Side-chain changes in an antibody Fv against a bacterial DUF6883 protein

The site on this bacterial DUF6883 domain-containing protein mixes greasy and charged chemistry. Valines and tyrosines lie on its strands and loops among acidic and basic side chains, so a binder has to cover nonpolar surface without cutting charges off from water or a partner.

Target: MGFLVPRSKLTEYLLNPRHPEGGSKARFFLSRGFPVDAPEVLEAALLAHAQAAQEVQRRPGLYGDGEVLVLRGPLVCPTGPVLLQSVWYRGEGEDTFRLVTAYPWREK

Starting Fv: VH: QVQLVQSGAEVKKPGSSVKVSCKASGYIDPDYITHWVRQAPGQGLEWMGIIIPALGKIYYNQRFKGRVTITADESTSTAYMELSSLRSEDTAVYYCARQHLLDDEIQYWGQGTLVTVSS VL: DIVMTQTPLSLSVTPGQPASISCRSSQSLVNSNGDLLLHWYLQKPGQSPQLLIYKASNRYSGVPDRFSGSGSGTDFTLKISRVEAEDVGVYYCMQTVRNPLTFGQGTKLEIK

Backbone model:
Amino acid sequence: MGFLVPRSKLTEYLLNPRHPEGGSKARFFLSRGFPVDAPEVLEAALLAHAQAAQEVQRRPGLYGDGEVLVLRGPLVCPTGPVLLQSVWYRGEGEDTFRLVTAYPWREK
Amino acid sequence: QVQLVQSGAEVKKPGSSVKVSCKASGYIDPDYITHWVRQAPGQGLEWMGIIIPALGKIYYNQRFKGRVTITADESTSTAYMELSSLRSEDTAVYYCARQHLLDDEIQYWGQGTLVTVSS
Amino acid sequence: DIVMTQTPLSLSVTPGQPASISCRSSQSLVNSNGDLLLHWYLQKPGQSPQLLIYKASNRYSGVPDRFSGSGSGTDFTLKISRVEAEDVGVYYCMQTVRNPLTFGQGTKLEIK
Repeated sequence: MGFLVPRSKLTEYLLNPRHPEGGSKARFFLSRGFPVDAPEVLEAALLAHAQAAQEVQRRPGLYGDGEVLVLRGPLVCPTGPVLLQSVWYRGEGEDTFRLVTAYPWREK
Repeated sequence: QVQLVQSGAEVKKPGSSVKVSCKASGYIDPDYITHWVRQAPGQGLEWMGIIIPALGKIYYNQRFKGRVTITADESTSTAYMELSSLRSEDTAVYYCARQHLLDDEIQYWGQGTLVTVSS
Repeated sequence: DIVMTQTPLSLSVTPGQPASISCRSSQSLVNSNGDLLLHWYLQKPGQSPQLLIYKASNRYSGVPDRFSGSGSGTDFTLKISRVEAEDVGVYYCMQTVRNPLTFGQGTKLEIK
């Protein structure tokens, strides 16, 4: 099962604290030690998380157009591991899930 | 709480176009799906289309035969619906509505925008 | 298109009495995961629609427990165990299985 993190998702959203909607997610990842100037560090951590995480939900995209996958498991950050939930999408006829979003997960 | 604020009422002539805006106020996850739904006076609800910015997907109700264009601006958390070649039958309240990507149902509705098409 | 047919189209109920609204679809509303993609909305006078029940039987957050939904395949029912004055409005069922997404015609509920 293949996973892909689009570069624009890293640079423009997850590592961009000035993003109007995603700034709090960016502040989270930056606070965990991920560098803005080396987005491949977060990319590698997200890919490793995806391979090790538990599948929480799998559902068809709208009208059967592709598939949405929700994963939950550790993200290994420079400051130590955290529990992460991530959402991935694979288009119809494609082999690779691309990252949609990710955020810290807390039970309770 | 998420609130959806739509642009104001419009009066249009037949053959023209209208563009309605829908901005989320407060916090909203950019992975929300935006629907457009209309309601003619005294009538039921009619689905027009949906945009899913996180997936790069847009779906239209073919009933509008390419007259509707749905767009989004993620930097301002604003969605738009443009309806062209207006007819008197297009007189309606136009709603934007949102749901989370992982859900199957609309959860939040804007206040509605009345568009009146008259000569 | 999936046609959604509601009955009755109008309902007048004495406060405290039960009400039942039927929604029938022209095709199955079961998706590939086995979920029933039928939802109920209430539009109170002068307001936007609001969600009551999702996936046939699940009450949305904040919806009173006097509202319940049931059904399978193509036949669905919304029940109100004891109607209150605040329940006045138009009730719509909606399917989200297939493009175009479609609503029933609406059922207007009034208090007598």

All structures and binding outcomes here were computed, and none was checked by experiment. Binder residues carry H: or L: for the heavy or light chain, target residues have no prefix, and numbering is sequential along each chain.

In the starting model, CDR-H3 lay against R59, V70 and V87, CDR-H2 met L62, Y63, D65 and Y89, CDR-H1 reached E21 and T101, and CDR-L3 touched Y63. Each mutant was compared with the parent sequence, meaning the best design up to that point.

1. H:L55V was expected to reduce affinity. The CDR-H2 leucine had rested against Y89, and with valine the complex could not be modeled confidently. Valine is shorter and branches nearer the backbone, so it may have failed to reach the ring.

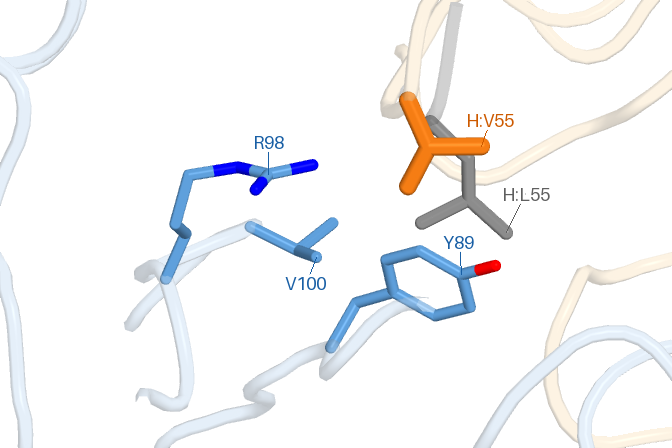
H:L55V near Y89, R98 and V100, with the old side chain gray, the new one orange and target residues blue. Each close-up shows one of several predicted models, with close polar atoms joined by dashes; the discussion ignores those that don't recur across predictions.

2. H:L101W/L:R98W gave a predicted loss. H:L101 in CDR-H3 had only grazed R59, V87 and V100, as L:R98 in CDR-L3 had Y63. The mutant had no reliable pose, and either bulky indole could have been hard to accommodate.

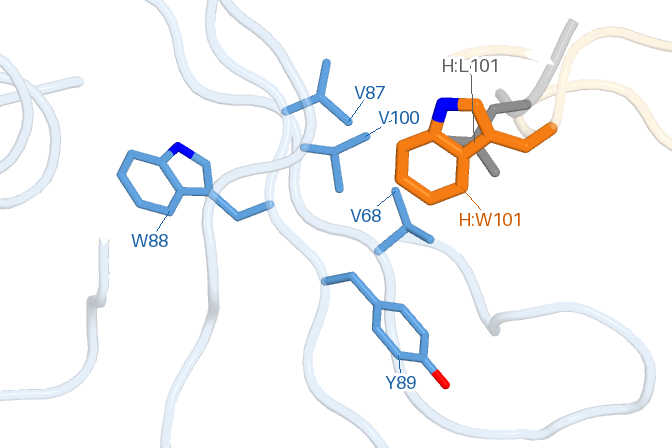
H:L101W beside target V68, V87, W88, Y89 and V100.

3. H:L102D was expected to be a much weaker binder. This CDR-H3 leucine had covered V70 and V87 while its backbone hydrogen-bonded to R59. No convincing complex emerged with aspartate, probably because a carboxylate buried against valines gives up water and gets no polar partner in return.

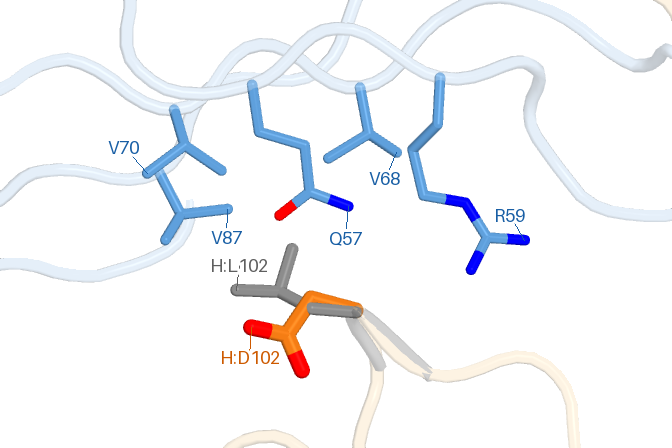
H:L102D laid onto the parent pose, near target R59, V70 and V87.

4. H:Y32R/H:D103K was expected to enhance affinity and became the parent sequence. Neither residue at H:32 in CDR-H1 made a lasting target contact, and in CDR-H3 the backbone hydrogen bond from H:D103 to R59 faded to a light touch with lysine. These contacts did not explain the gain, and neither substitution was tested alone.

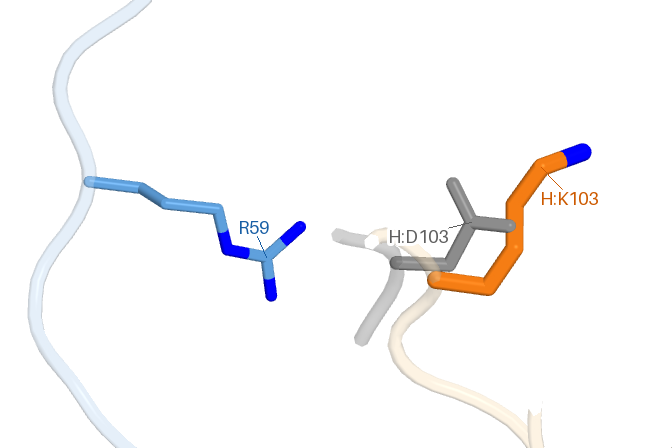
H:D103K beside target R59.

5. H:I28H/L:R98H left predicted affinity about the same. Histidine lay against E21 as the CDR-H1 isoleucine had, and L:98 still only brushed Y63. The pair was not kept.

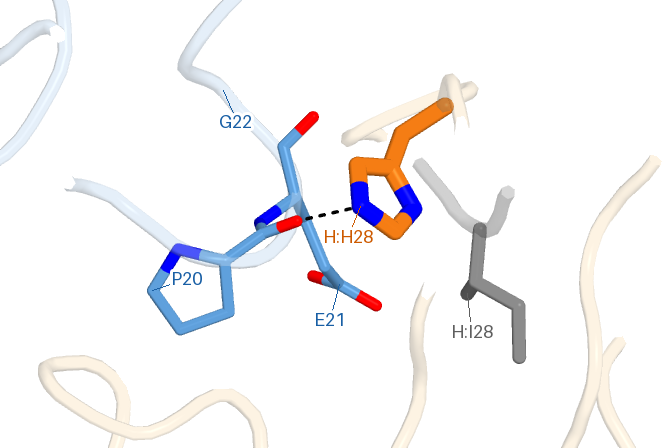
H:I28H beside target P20, E21 and G22.

6. H:L102Q/L:N99G brought a large predicted loss. The substitutions removed the leucine over V70 and V87 and a CDR-L3 asparagine that leaned on Y63, and the binder could no longer be placed with confidence. A polar amide likely suited the valines poorly, although glycine may also have loosened the light-chain loop.

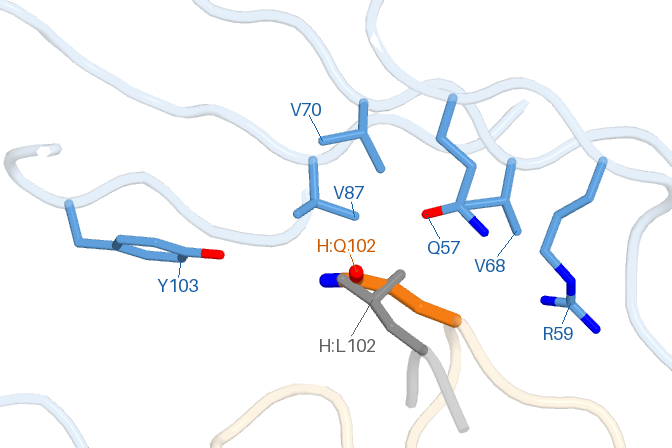
H:L102Q among target Q57, R59, V68, V70 and V87.

7. H:L101K/L:T96I was expected to reduce affinity sharply. The original contacts were marginal, H:L101 with V87 and V100 and L:T96 in CDR-L3 with Y63, and the mutant gave no dependable pose. A charge near the valines or a disturbed loop shape could have been responsible, but such faint contacts could not settle it.

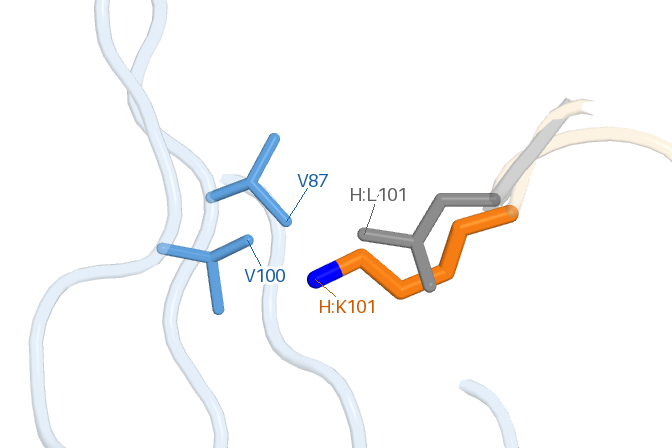
H:L101K laid onto the parent pose, near target V87 and V100.

8. H:I52L/L:V97R made no appreciable difference to predicted binding and was not retained. Leucine preserved the CDR-H2 contact with L62, as suits an exchange between nonpolar isomers. Arginine in CDR-L3, like the valine before it, only skimmed Y63.

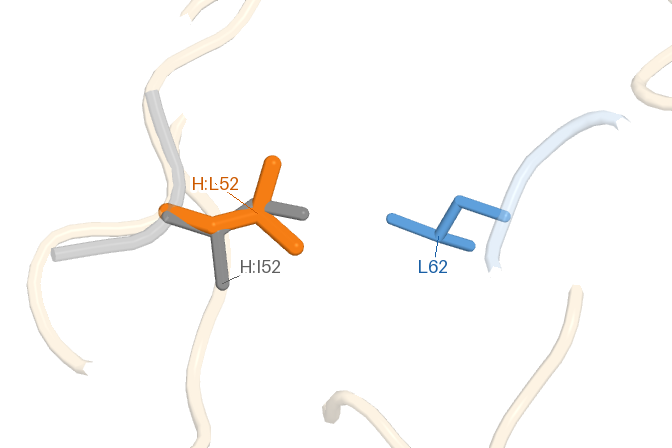
H:I52L beside target L62.

9. H:L102Y was expected to be a weaker binder. Tyrosine kept the backbone bond to R59 and the contact with V87, but traded V70 for V100 and T101 as the pose shifted. The H:D29 salt bridge to K25 disappeared, along with the contacts of H:P30 with Y13 and H:K57 with Y89. Making room for the ring apparently came at the expense of other loops.

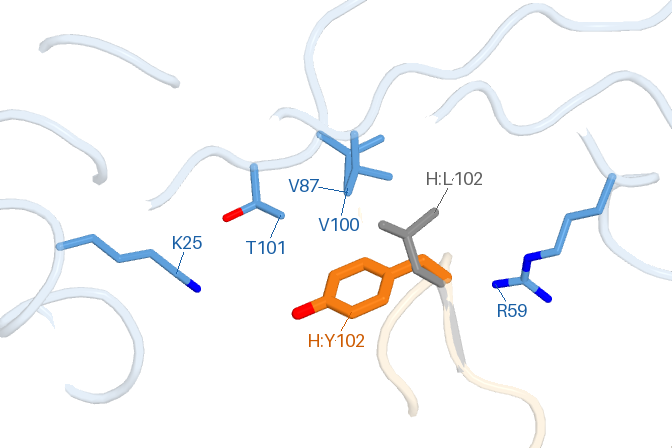
H:L102Y with the parent laid onto the new pose, near target K25, R59, V87, V100 and T101.

10. H:L102W produced a predicted loss. Tryptophan still met V87 but lost both V70 and the backbone hydrogen bond to R59. Its extra nonpolar surface seemingly could not make up for a poorer fit.

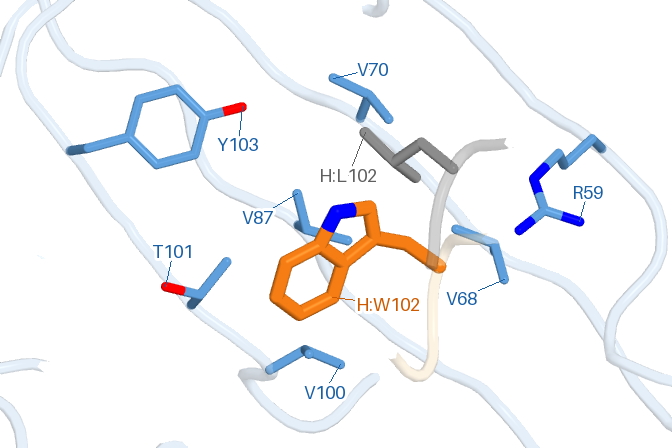
H:L102W among target R59, V70, V87 and V100.

11. H:D31S was predicted to be roughly neutral and was not carried forward. In the parent model this CDR-H1 aspartate lay against V100, whereas serine made no persistent contact. That suggested the aspartate offered little net benefit.

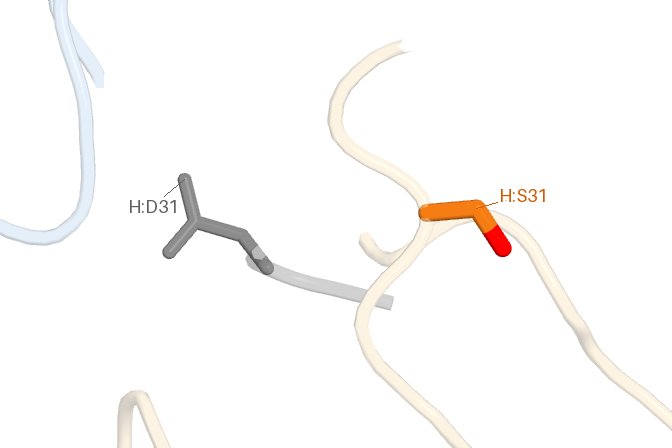
H:D31S with the parent laid onto the new pose and no target residue close enough to draw.

12. H:L102A/L:L101Y was expected to reduce affinity. The heavy-chain leucine had covered V70 and V87, the CDR-L3 leucine had sat against Y63, and no trustworthy pose remained once both were replaced. Alanine was probably too small to span the valines, though its effect could not be separated from the tyrosine's.

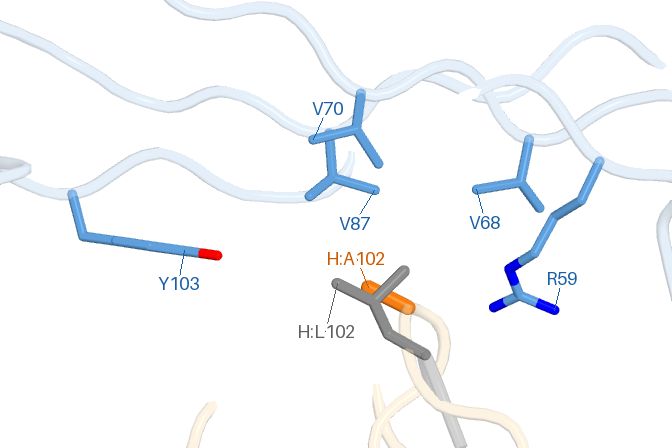
H:L102A near target R59, V68, V70 and V87.

13. L:L101P was expected to be a much stronger binder, and the substitution joined H:Y32R/H:D103K in the parent sequence. Proline sat against Y63 as leucine had, while new contacts appeared elsewhere: H:P30 with K25, L:N33 with P60, and a hydrogen bond from the H:A54 backbone to K9. Proline restricts its own backbone, so it may have shaped CDR-L3 in a way that seated the whole Fv better.

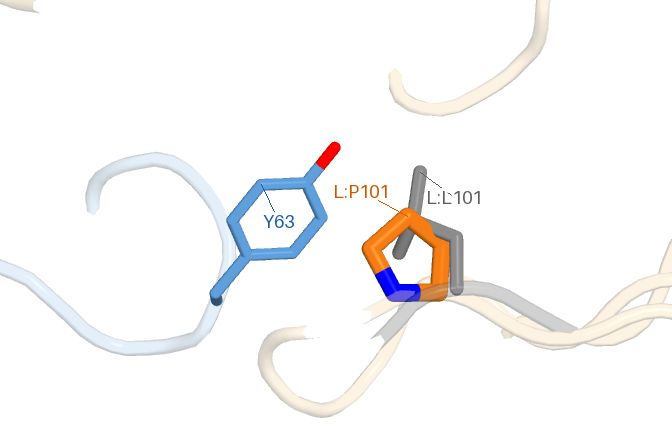
L:L101P beside target Y63.

14. H:L102M led to a predicted loss. Methionine retained the backbone bond to R59 and lay along Q57, R59, V68 and V70, but left V87. H:D31 also lost its salt bridge to K25 and hydrogen bond to T101, and L:N33 its bond to the R58 backbone. The flexible, unbranched chain perhaps positioned the binder less precisely than leucine.

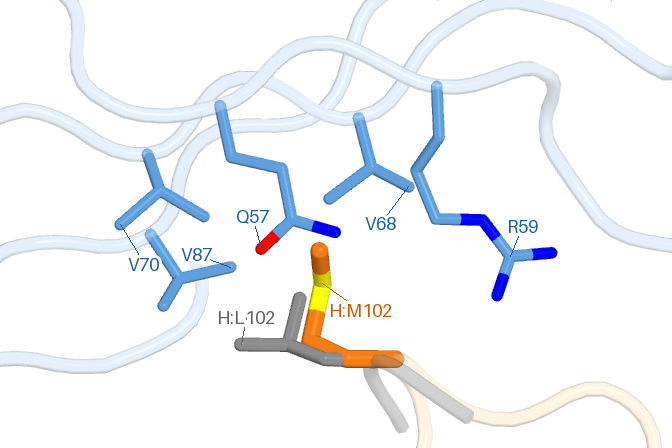
H:L102M among target Q57, R59, V68, V70 and V87.

15. With H:I28K, expected affinity was essentially unchanged, and the parent sequence stood. Isoleucine had rested on E21, while lysine scarcely reached it. Opposite charges at a protein surface need not pair, since water competes for both.

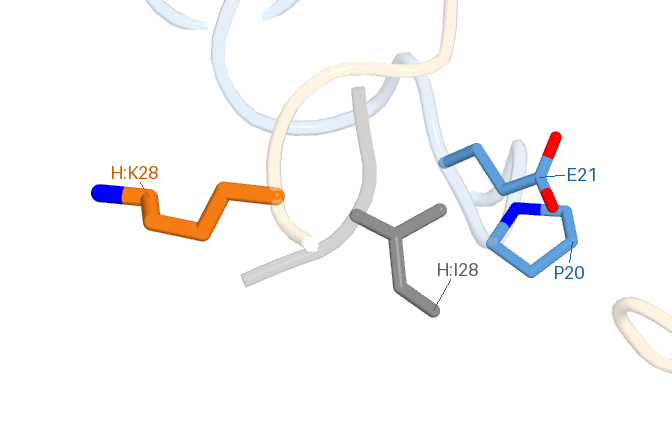
H:I28K beside target P20 and E21.

16. L:S32A was expected to bind about as well as the parent sequence and was not adopted. Both small side chains at this CDR-L1 position made only glancing contact with P60. H:P30 lost its contact with K25 at no evident cost.

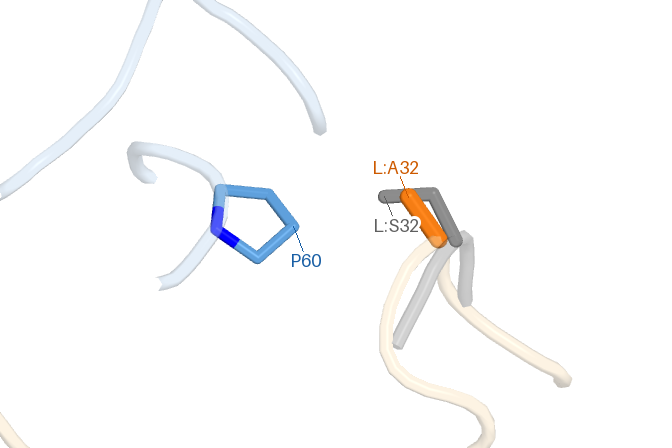
L:S32A beside target P60.

17. H:P30T/H:D31L gave a predicted gain and was kept. Proline had touched Y13, E21 and K25, whereas threonine hydrogen-bonded to Y13. Leucine gave up the aspartate's salt bridge to K25 and hydrogen bond to T101, but stayed against T101 and reached V87. H:R32 also formed a salt bridge with E21. Covering more of the valine patch plausibly helped, but the gain belonged to the pair.

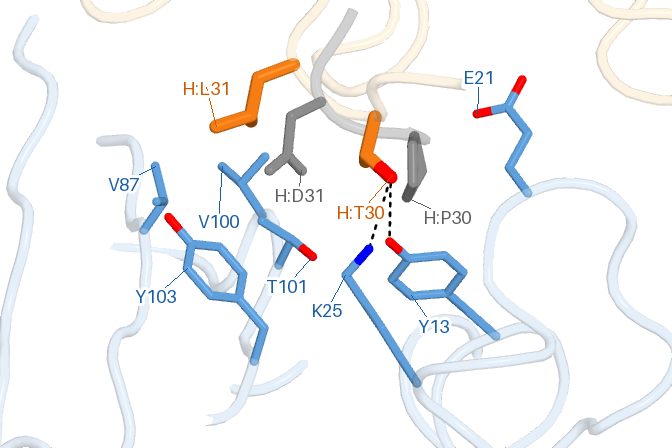
H:P30T/H:D31L near target Y13, E21, K25, V87 and T101.

The best design of the series combined H:P30T/H:D31L/H:Y32R/H:D103K with L:L101P. Its interface was modeled with confidence, and it was expected to be a much stronger binder than the starting Fv.

Final Fv: VH: QVQLVQSGAEVKKPGSSVKVSCKASGYIDTLRITHWVRQAPGQGLEWMGIIIPALGKIYYNQRFKGRVTITADESTSTAYMELSSLRSEDTAVYYCARQHLLKDEIQYWGQGTLVTVSS VL: DIVMTQTPLSLSVTPGQPASISCRSSQSLVNSNGDLLLHWYLQKPGQSPQLLIYKASNRYSGVPDRFSGSGSGTDFTLKISRVEAEDVGVYYCMQTVRNPPTFGQGTKLEIK

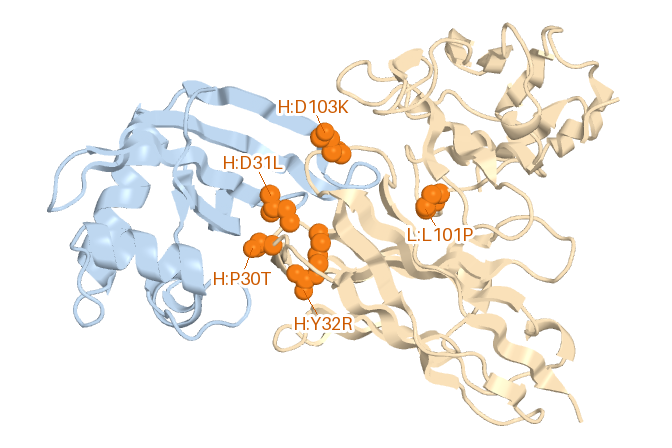
The final complex, with the target pale blue, the binder pale orange and side chains that differ from the start as orange spheres.

For this target, the predictions favored a medium-sized, branched, nonpolar side chain over V70 and V87. Leucine at H:102 outranked every mutant that replaced it, and the largest predicted losses among those came with aspartate or glutamine, the latter as part of a pair. Beside that patch, R59 was held by the backbones of H:L102 and H:K103 and by a salt bridge from H:D104.

Around this center, the preferred model placed aliphatic residues on L62 (H:I33 and H:I52) and leucine at H:55 on Y89 and V100. It surrounded Y63 with H:I50, H:Y59, L:N99 and L:P101, that proline being the only predicted gain traced to a single substitution. Acidic residues had basic partners, H:K57 for D65 and H:R32 for E21, and CDR-H1 did best with a hydroxyl at H:30 together with leucine at H:31.

The predictions argued against charge, aromatic bulk or a flexible chain at H:102 and against shortening H:L55 to valine. Lysine and tryptophan at H:101 were also suspect, though neither was tested alone. The substitutions tried at H:28, H:52, L:32 and L:97 were tolerated but offered no predicted advantage.